# Mutating a minibinder against an acidic face of a SocA-like Panacea domain

An acidic protein surface poses a chemical problem: its carboxylates are well solvated, and a binder has to compensate for the water it displaces from them. The site studied here, on an antitoxin SocA-like Panacea domain-containing protein from a marine sediment metagenome, was rich in glutamate and aspartate. All structures and outcomes below came from structure prediction, and binding was never measured.

Target sequence: MILEKLKNMIIYLIKRLDGVLSVKLNKLLWYCDFLHFKETSVSITGTQYVRLKYGPVPDNYERITSIMQPELLDEDEIEFDTERGIVGAQFTALVEPDKSLFSEKEMEVMNFIADTFRNYTSTEIKNKSHQETAYKKCEDGDIMSYEYAKDLSLSLIA

Starting minibinder, 88 residues: MPRRKLTPDQLKRKKAMRRLLKLAAFAQGGYLINEAKTLAKKFRRAMENEDRETARAVIDQIRATFDVDLPETREALALAESLYREIR

Predicted complex (target, then binder):
Amino acid sequence: MILEKLKNMIIYLIKRLDGVLSVKLNKLLWYCDFLHFKETSVSITGTQYVRLKYGPVPDNYERITSIMQPELLDEDEIEFDTERGIVGAQFTALVEPDKSLFSEKEMEVMNFIADTFRNYTSTEIKNKSHQETAYKKCEDGDIMSYEYAKDLSLSLIA
Amino acid sequence: MPRRKLTPDQLKRKKAMRRLLKLAAFAQGGYLINEAKTLAKKFRRAMENEDRETARAVIDQIRATFDVDLPETREALALAESLYREIR
């Protein structure tokens, strides 16, 4: 149940953005769950997030995205910085999300987050996540507390 | 300077190899996940540069690092060997 909802949120966001870098995707997932919790006192997926050096990441993210391949996701290595040879992973979704897993509110949150960050670089969304209270109130390696979702800088306006 | 691009079929096999190494890493407790990603990247670079020596070294490192009795490791090695044979 939790894993199925998270997989479909991953697919939903990738489809809505027509592809997304992995490092950006994991921040989008975090913002979706925390914003929904801010608005409703429950997360969308029930996912635990870990604070890592480059921002919040779903627990077991690499494992989850690996088991979704090759049937649900395609992962392509793309070069960001030709001079430095820096490569990132970009995901494309190969199936449509099962939208029946989500309430109207949950889809509203996912749409809002995807649209808000559509034109952000991975660095820009990382930097924004570092300014959030939920990030500041823990240390690298910690599970991030949902109690600080109320302080998220974004609000879903009815 | 442009590097040689992999054909679509070569890229598909390289992606499968990378995924299988990550799964092998998880079967061994997960501490090798970054090594799996690094070796897959080095192998792709070696193919793009037509660097047979580095490609062979990566295959040897996979054998030395991952449990060769795992199906994922064996299949990743088979894919790597098939790609290696296509380096000029």
């Amino acid at each position: 149940m939790i894993l199925e909802k998270l997989k479909n949120m991953i697919i939903y966001l990738i489809k809505r953005l027509d592809g997304v870098l992995s490092v950006k995707l994991n921040k989008l997932l975090w913002y979706c769950d925390f914003l929904h919790f801010k608005e409703t006192s429950v997360s969308i997926t029930g996912t635990q997030y870990v604070r890592l050096k480059y921002g919040p990441v779903p627990d077991n993210y690499e494992r989850i995205t690996s088991i979704m391949q090759p049937e649900l996701l395609d992962e392509d290595e793309i070069e960001f910085d030709t001079e430095r040879g820096i490569v990132g992973a970009q995901f494309t979704a190969l199936v449509e999300p099962d939208k029946s897993l989500f309430s109207e509110k949950e889809m509203e949150v996912m749409n809002f987050i995807a649209d808000t960050f559509r034109n952000y670089t991975s660095t820009e969304i990382k930097n924004k996540s570092h300014q959030e209270t939920a990030y500041k109130k823990c240390e690298d390696g910690d599970i991030m507390s949902y109690e600080y979702a109320k302080d998220l800088s974004l609000s879903l306006i009815a | 300077m442009p590097r040689r691009k992999l054909t679509p079929d070569q890229l598909k096999r390289k992606k499968a190899m990378r995924r299988l190494l990550k799964l092998a890493a998880f079967a061994q407790g997960g501490y090798l996940i970054n090594e799996a990603k690094t070796l897959a990247k080095k192998f792709r670079r070696a193919m793009e540069n037509e660097d047979r020596e580095t490609a062979r070294a990566v295959i040897d490192q996979i054998r030395a690092t991952f449990d060769v009795d795992l199906p994922e490791t064996r299949e990743a090695l088979a894919l790597a060997e098939s790609l290696y044979r296509e380096i000029r």

The binder faced the site with two helices and a loop. Each round mutated the best design so far, called the reference, and was compared with it. Mutations always refer to the binder.

## 1. R19S and K37S

In helix 1, Arg19 had hydrogen-bonded to the backbone of target Gln69 and rested against Gln69 and Pro70. In helix 2, Lys37 had formed a salt bridge with target Glu62. With serine at both positions, predicted affinity was lower. The complex could not be modelled reliably, so new contacts were unknown; serine probably lacked the reach of the original side chains.

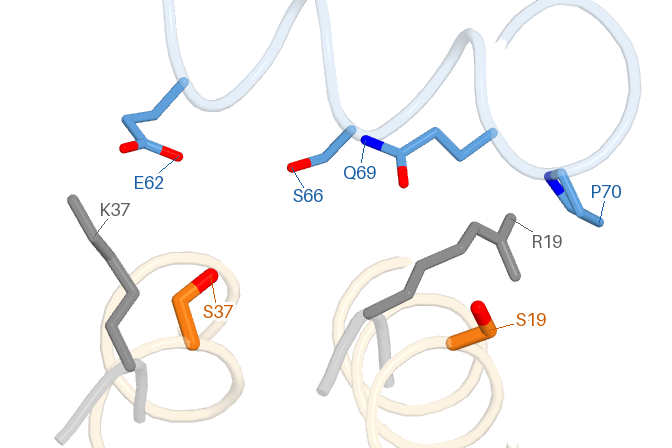
R19S and K37S near target Glu62, Ser66, Gln69 and Pro70, with old side chains in gray, new ones in orange and target residues in blue. Dashes in these pictures mark polar contacts in a single prediction; the text goes by what most predictions agree on, which may be fewer bonds.

## 2. L11P, K14R, R18Y and L23Q

All these mutations fell in helix 1. Leu11 had made no stable contact, Lys14 had paired with target Glu77, Arg18 had bridged Glu75 and Glu77, and Leu23 had grazed Ser66 and Ile67. The variant underperformed in silico and gave no dependable binding geometry. A helix-breaking proline and the lost charge at position 18 were both plausible causes.

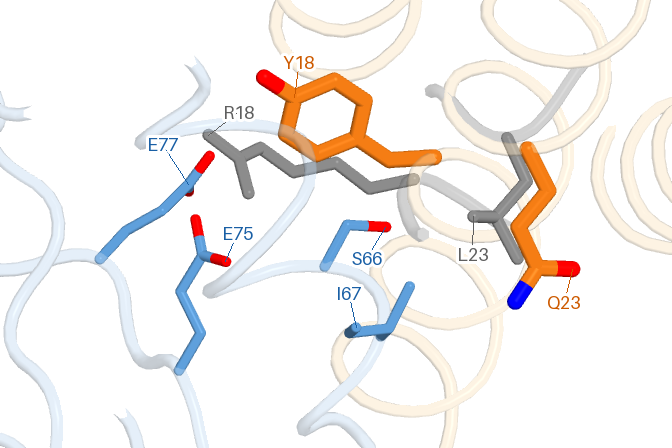
R18Y and L23Q with target Ser66, Ile67, Glu75 and Glu77.

## 3. K14R, F26Y, K41P and R44N

Lys14 and Arg44 had formed salt bridges with target Glu77, which Lys41 only brushed, while Phe26 had lain against target Glu62 and Arg63. The combination was expected to reduce affinity. Its placement on the target was uncertain. Proline may have distorted helix 2, and asparagine could not replace the charge of Arg44, but neither effect was isolated.

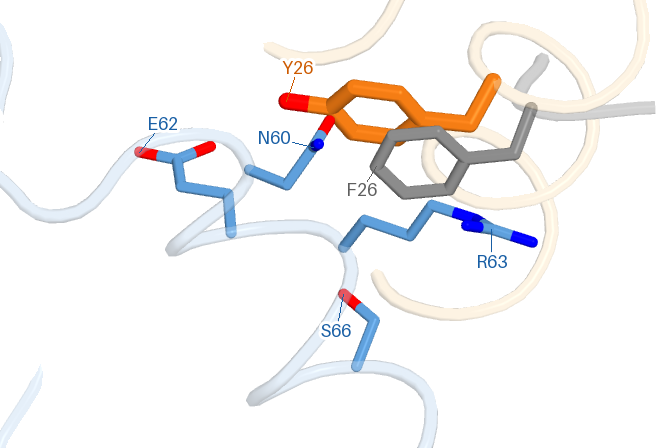
F26Y with target Asn60, Glu62, Arg63 and Ser66.

## 4. K15R and L23M

Lys15 had paired with target Asp74 and leaned on Asp76, and Leu23 had sat at the edge of target Ser66 and Ile67. Predicted affinity fell. Although both mutations were conservative, no trustworthy model of the complex emerged to show which was responsible.

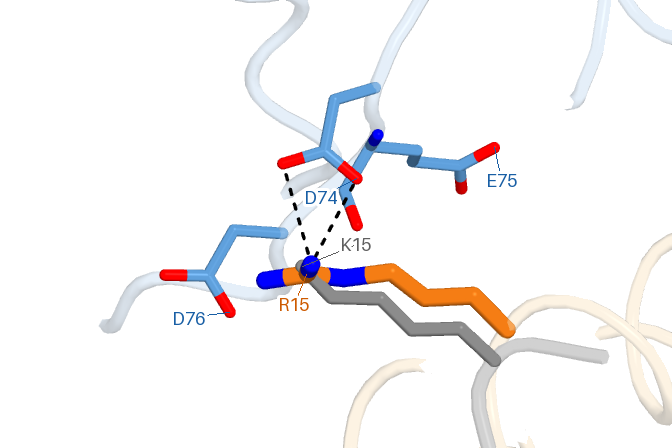
K15R with target Asp74, Glu75 and Asp76.

## 5. L23R

Arginine replaced Leu23, which had made only marginal contact with target Ser66 and Ile67. Predicted affinity was essentially unchanged, and the starting design remained the reference. Arg23 reached the backbone of target Gln69 with a hydrogen bond, whose benefit may have been offset by desolvating and ordering a flexible side chain.

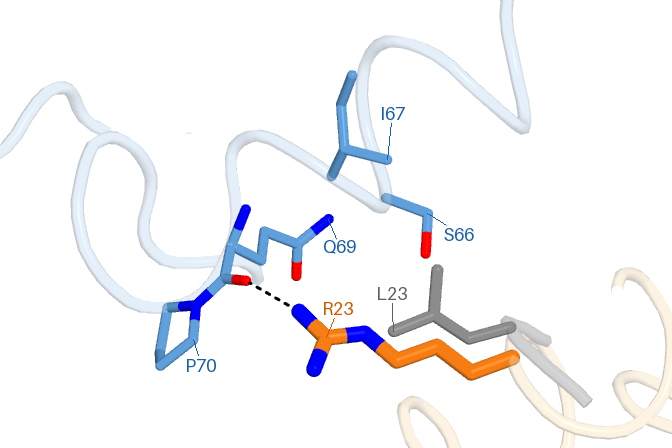
L23R with target Ser66, Ile67, Gln69 and Pro70.

## 6. K15R

The mutation of Lys15, the partner of target Asp74 and Asp76, was now tested alone. It underperformed in silico, again without a reliable pose, and so could have accounted for round 4. Because the charge was retained, the result suggested that the bulkier guanidinium group fitted this position less well than the lysine amine.

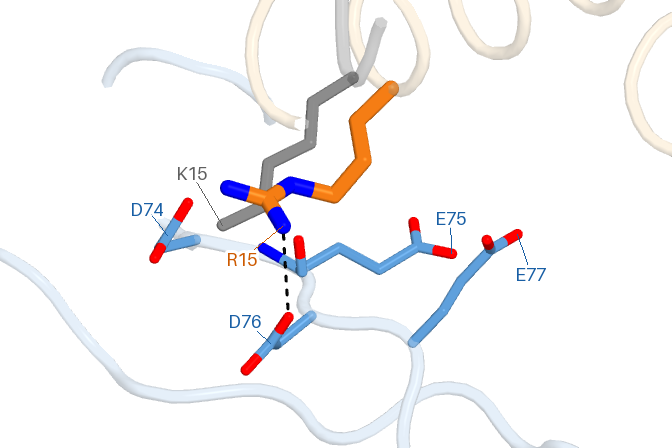
K15R with target Asp74, Glu75, Asp76 and Glu77.

## 7. K14Y and K22R

Lys14 had formed a salt bridge with target Glu77. Lys22 had bridged target Glu62 and Glu75 and hydrogen-bonded to Ser66. Predicted affinity was much higher, and the double mutant became the reference.

Tyr14 both packed against Glu77 and hydrogen-bonded to it, whereas Arg22 kept only the Glu75 salt bridge. Binder Lys15 and Arg18 gained hydrogen bonds to the Glu75 backbone, and Arg18 exchanged its salt bridge with that residue for packing. A closer fit along this target strand may have explained the gain, though the mutations were not tested separately.

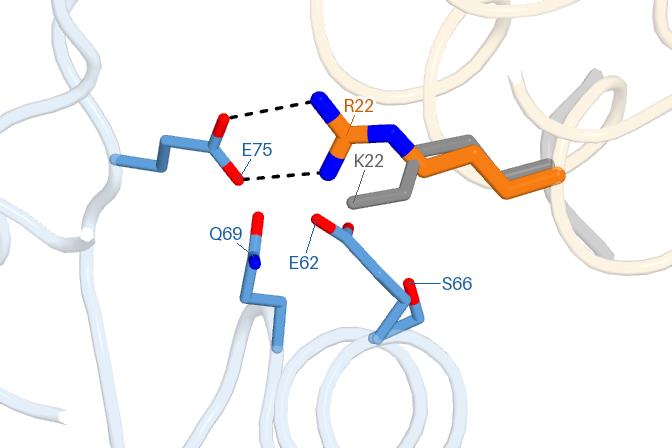
K22R with target Glu62, Ser66, Gln69 and Glu75.

## 8. K37R and K41D

In the new reference, Lys37 both paired with and packed against target Glu62, and Lys41 lightly touched target Glu77 and Val87. These mutations were expected to reduce affinity.

Arg37 kept the salt bridge, while Asp41 found no steady partner. Binder Arg3 gained a salt bridge to Glu77, and Arg22 and Ile33 gained contacts with Glu62, but Tyr14 and Arg18 lost their hold on Glu77. An added carboxylate near that glutamate may have unsettled its surroundings.

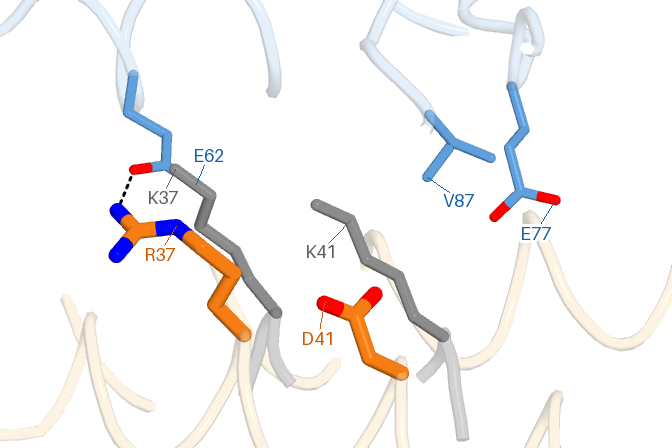
K37R and K41D with target Glu62, Glu77 and Val87.

## 9. L23Q and F26Q

Leu23 had grazed target Ser66, and Phe26 had covered Glu62 and Arg63 on the same target helix. With glutamine at both positions, the design underperformed in silico by a wide margin. Gln23 made no stable contact, Gln26 packed only against Arg63, and binder Arg19 lost its hydrogen bond to the Gln69 backbone. Removing nonpolar surface probably loosened this part of helix 1.

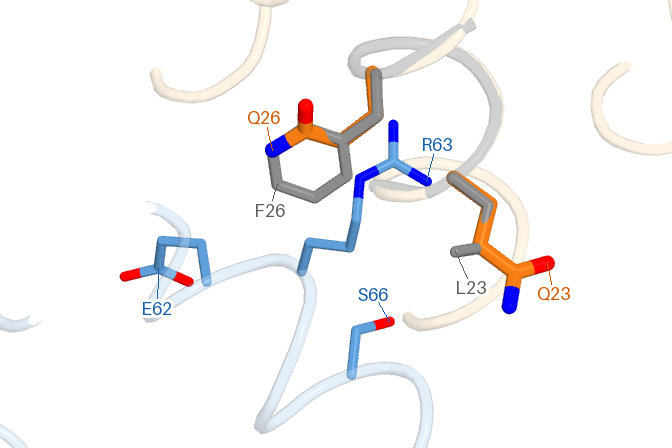
F26Q and L23Q with target Glu62, Arg63 and Ser66.

## 10. F26Y and K37E

Both original residues had touched target Glu62, Phe26 by packing that extended to Arg63, and Lys37 by packing and a salt bridge. Predicted affinity was far lower. Tyr26 preserved the ring's contacts, but Glu37 placed a negative charge beside Glu62. Turning attraction into repulsion was the likelier cause.

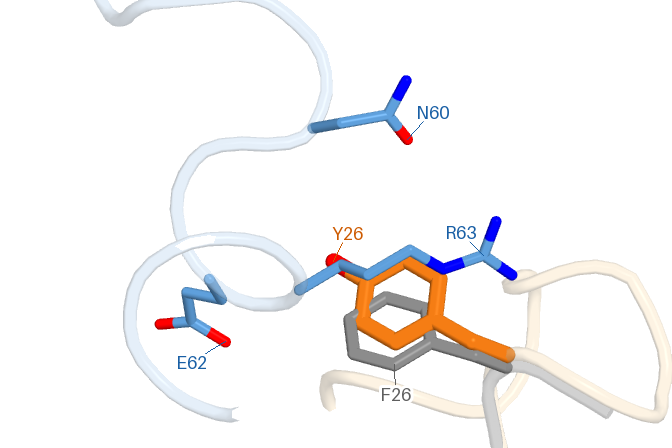
F26Y with target Asn60, Glu62 and Arg63.

## 11. K37I and K41E

These mutations replaced Lys37, paired with target Glu62, and Lys41, at the fringe of target Glu77 and Val87. The variant underperformed in silico. Ile37 still packed against Glu62 but offered it no polar partner, and Glu41 lay close to the like-charged Glu77. Either change could have contributed.

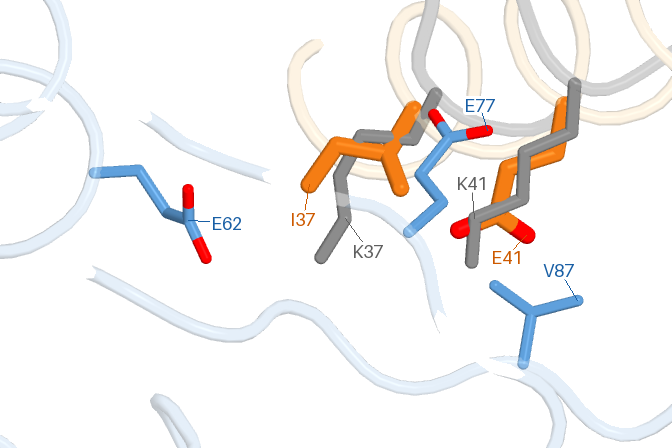
K41E and K37I with target Glu62, Glu77 and Val87.

## 12. K41Y

Tyrosine alone replaced Lys41, which had made little contact with target Glu77 and Val87. The mutation was expected to enhance affinity, and this design became the reference.

Tyr41 packed against Glu77, Glu79 and Val87 and hydrogen-bonded to Glu79. Binder Arg18 gained packing against Glu77, while Lys37 lost its packing against Glu62. Tyrosine probably suited these target strands because its ring could cover valine and the glutamates' methylene groups while its hydroxyl engaged a carboxylate.

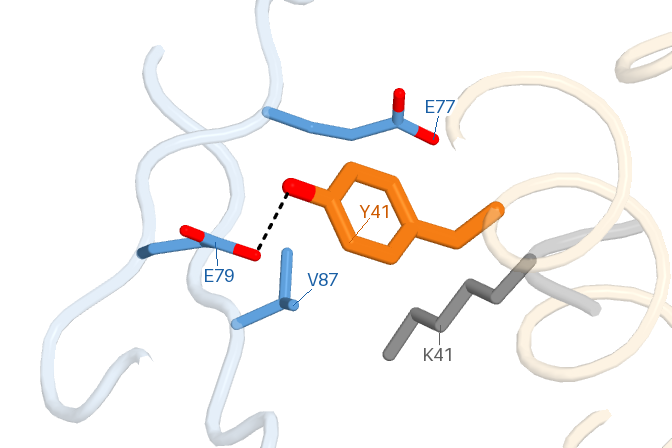
K41Y with target Glu77, Glu79 and Val87.

## 13. R22S and Y41N

Arg22 had formed a salt bridge with target Glu75, and Tyr41 had spanned target Glu77, Glu79 and Val87. Shortening both lowered predicted affinity. Ser22 merely brushed Ser66, Asn41 scarcely reached Glu77 and Val87, and binder Arg18 no longer packed against Glu77. The small polar side chains appeared too short to stand in for the originals.

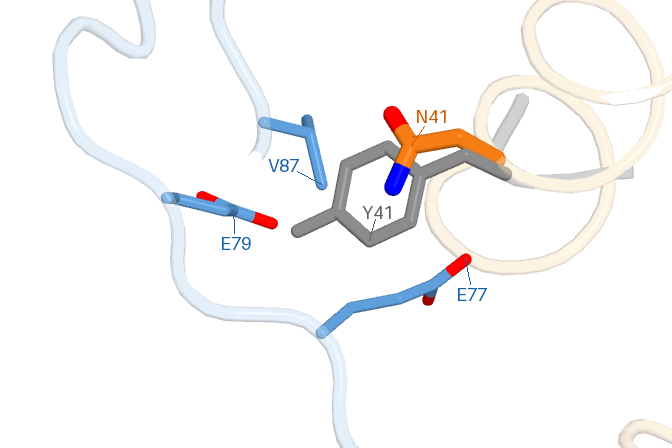
Y41N with target Glu77, Glu79 and Val87.

## 14. R44N

Arg44, in helix 2, had formed salt bridges with target Asp76 and Glu77. Its replacement was expected to reduce affinity. Asn44 made only glancing contact with Glu77, and binder Arg18 again lost its packing there. This single mutation suggested that the acidic pair called for a long, positively charged partner.

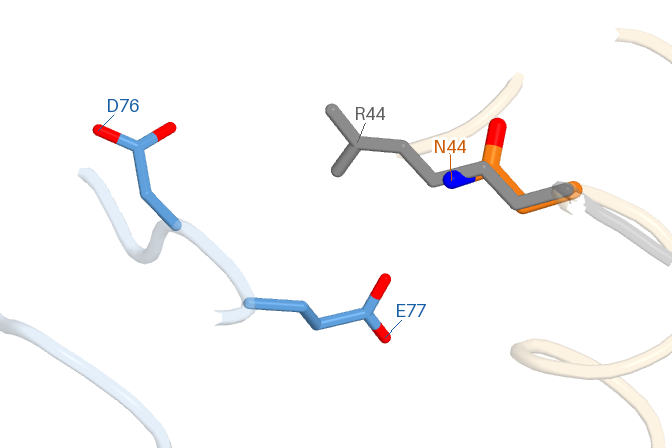
R44N with target Asp76 and Glu77.

## 15. R3Q and R19Q

Arg3, in the loop, had paired with target Glu79. Arg19 had hydrogen-bonded to the backbone of target Ser66 and Gln69 and packed against Gln69. The double mutant underperformed in silico. Gln19 kept the hydrogen bonds but not the packing, and Gln3 had no steady contact. The lost salt bridge, lost packing and reduced positive charge may each have mattered.

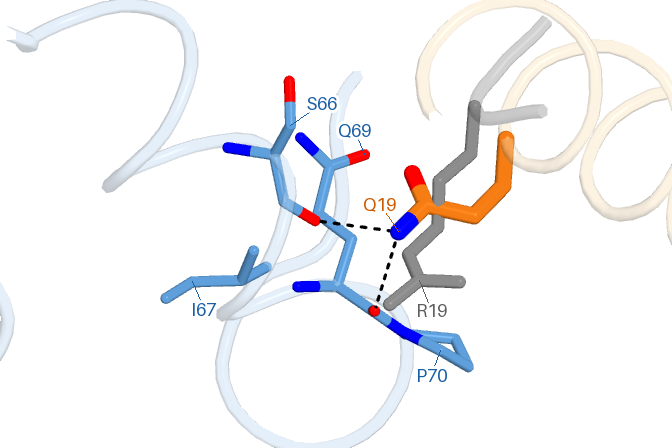
R19Q with target Ser66, Ile67, Gln69 and Pro70.

## 16. Y14F, R18Q, F26E and R45K

Tyr14 had hydrogen-bonded to and packed against target Glu77, and Arg18 had engaged both Glu75 and Glu77. Phe26 had rested on target Glu62 and Arg63, and Arg45 had paired with Glu79. Predicted affinity dropped sharply, and no credible pose was obtained. The set removed a hydroxyl and a positive charge near Glu77 and put an acid near Glu62, any of which could have been costly.

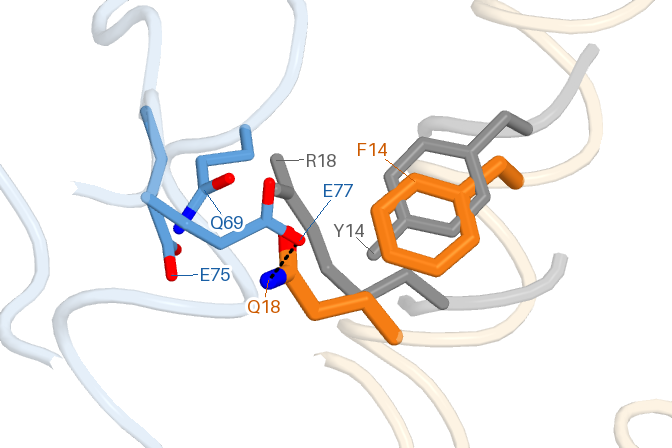
R18Q and Y14F with target Gln69, Glu75 and Glu77.

## 17. R22K, F26Y, K37N and T38D

Arg22 had paired with target Glu75, Phe26 had packed against Glu62 and Arg63, and Lys37 had paired with Glu62. Thr38 had made no stable contact. The variant outperformed the reference in silico and replaced it.

The restored Lys22 bridged Glu62 and Glu75, Tyr26 extended the ring's packing to Asn60, and Asn37 hydrogen-bonded to Glu62. Asp38 had no steady target partner, while binder Arg19 and Leu23 gained packing against Ser66. Lys22 may have taken over the pairing with Glu62, making a neutral residue acceptable at position 37, but no mutation could be credited individually.

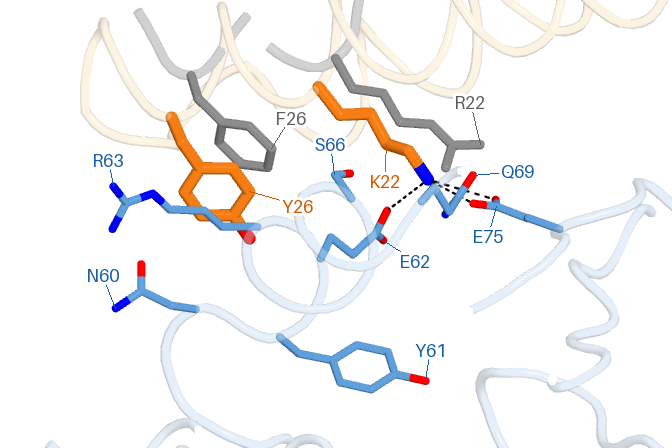
F26Y and R22K with target Asn60, Tyr61, Glu62, Arg63, Ser66, Gln69 and Glu75.

## Final design

The design from round 17 was the best overall, carrying K14Y, F26Y, K37N, T38D and K41Y relative to the start. Its interface was modelled with confidence, and its predicted affinity was far higher than that of the starting design.

Final sequence: MPRRKLTPDQLKRYKAMRRLLKLAAYAQGGYLINEANDLAYKFRRAMENEDRETARAVIDQIRATFDVDLPETREALALAESLYREIR

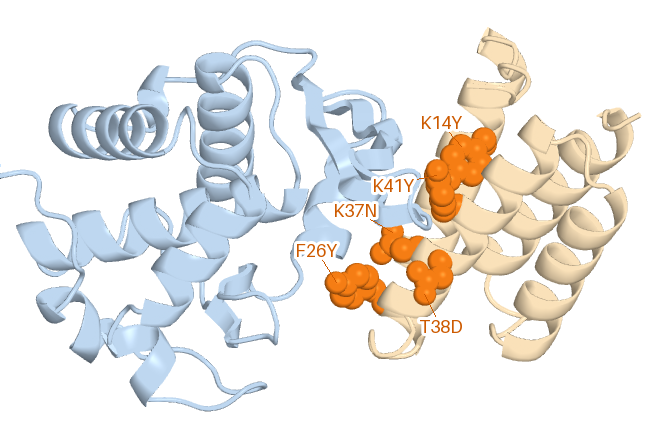
The final complex, with the target in pale blue, the binder in pale orange and side chains that differ from the start as orange spheres.

## What the predictions favored at this site

Along the target's acidic strand, the predictions favored long cationic side chains combined with tyrosines. Binder Lys15 paired with target Asp74, Arg18 with Glu77, Arg44 with Asp76 and Glu77, and Arg3 and Arg45 with Glu79. Tyr14 and Tyr41 added both packing and hydrogen bonds, to Glu77 and Glu79 respectively. Single mutations supported lysine over arginine at 15, tyrosine over lysine at 41 and arginine over asparagine at 44; the other preferences rested on combined mutations and modelled contacts.

Against the target helix, the favored arrangement had an aromatic ring at binder position 26 over Glu62 and Arg63, Lys22 between Glu62 and Glu75, and a hydrogen-bond donor at 37 facing Glu62. Arg19 engaged the backbone of Ser66 and Gln69, and Leu23 and Ile33 supplied further packing.

The predictions disfavored designs with acidic residues at binder positions 26, 37 or 41, prolines within the helices, or short side chains in place of those at 19, 22, 41 and 44. Net charge alone was a poor guide: the best design carried less positive charge than the start, and its added aspartate lay where it made no steady contact with the target.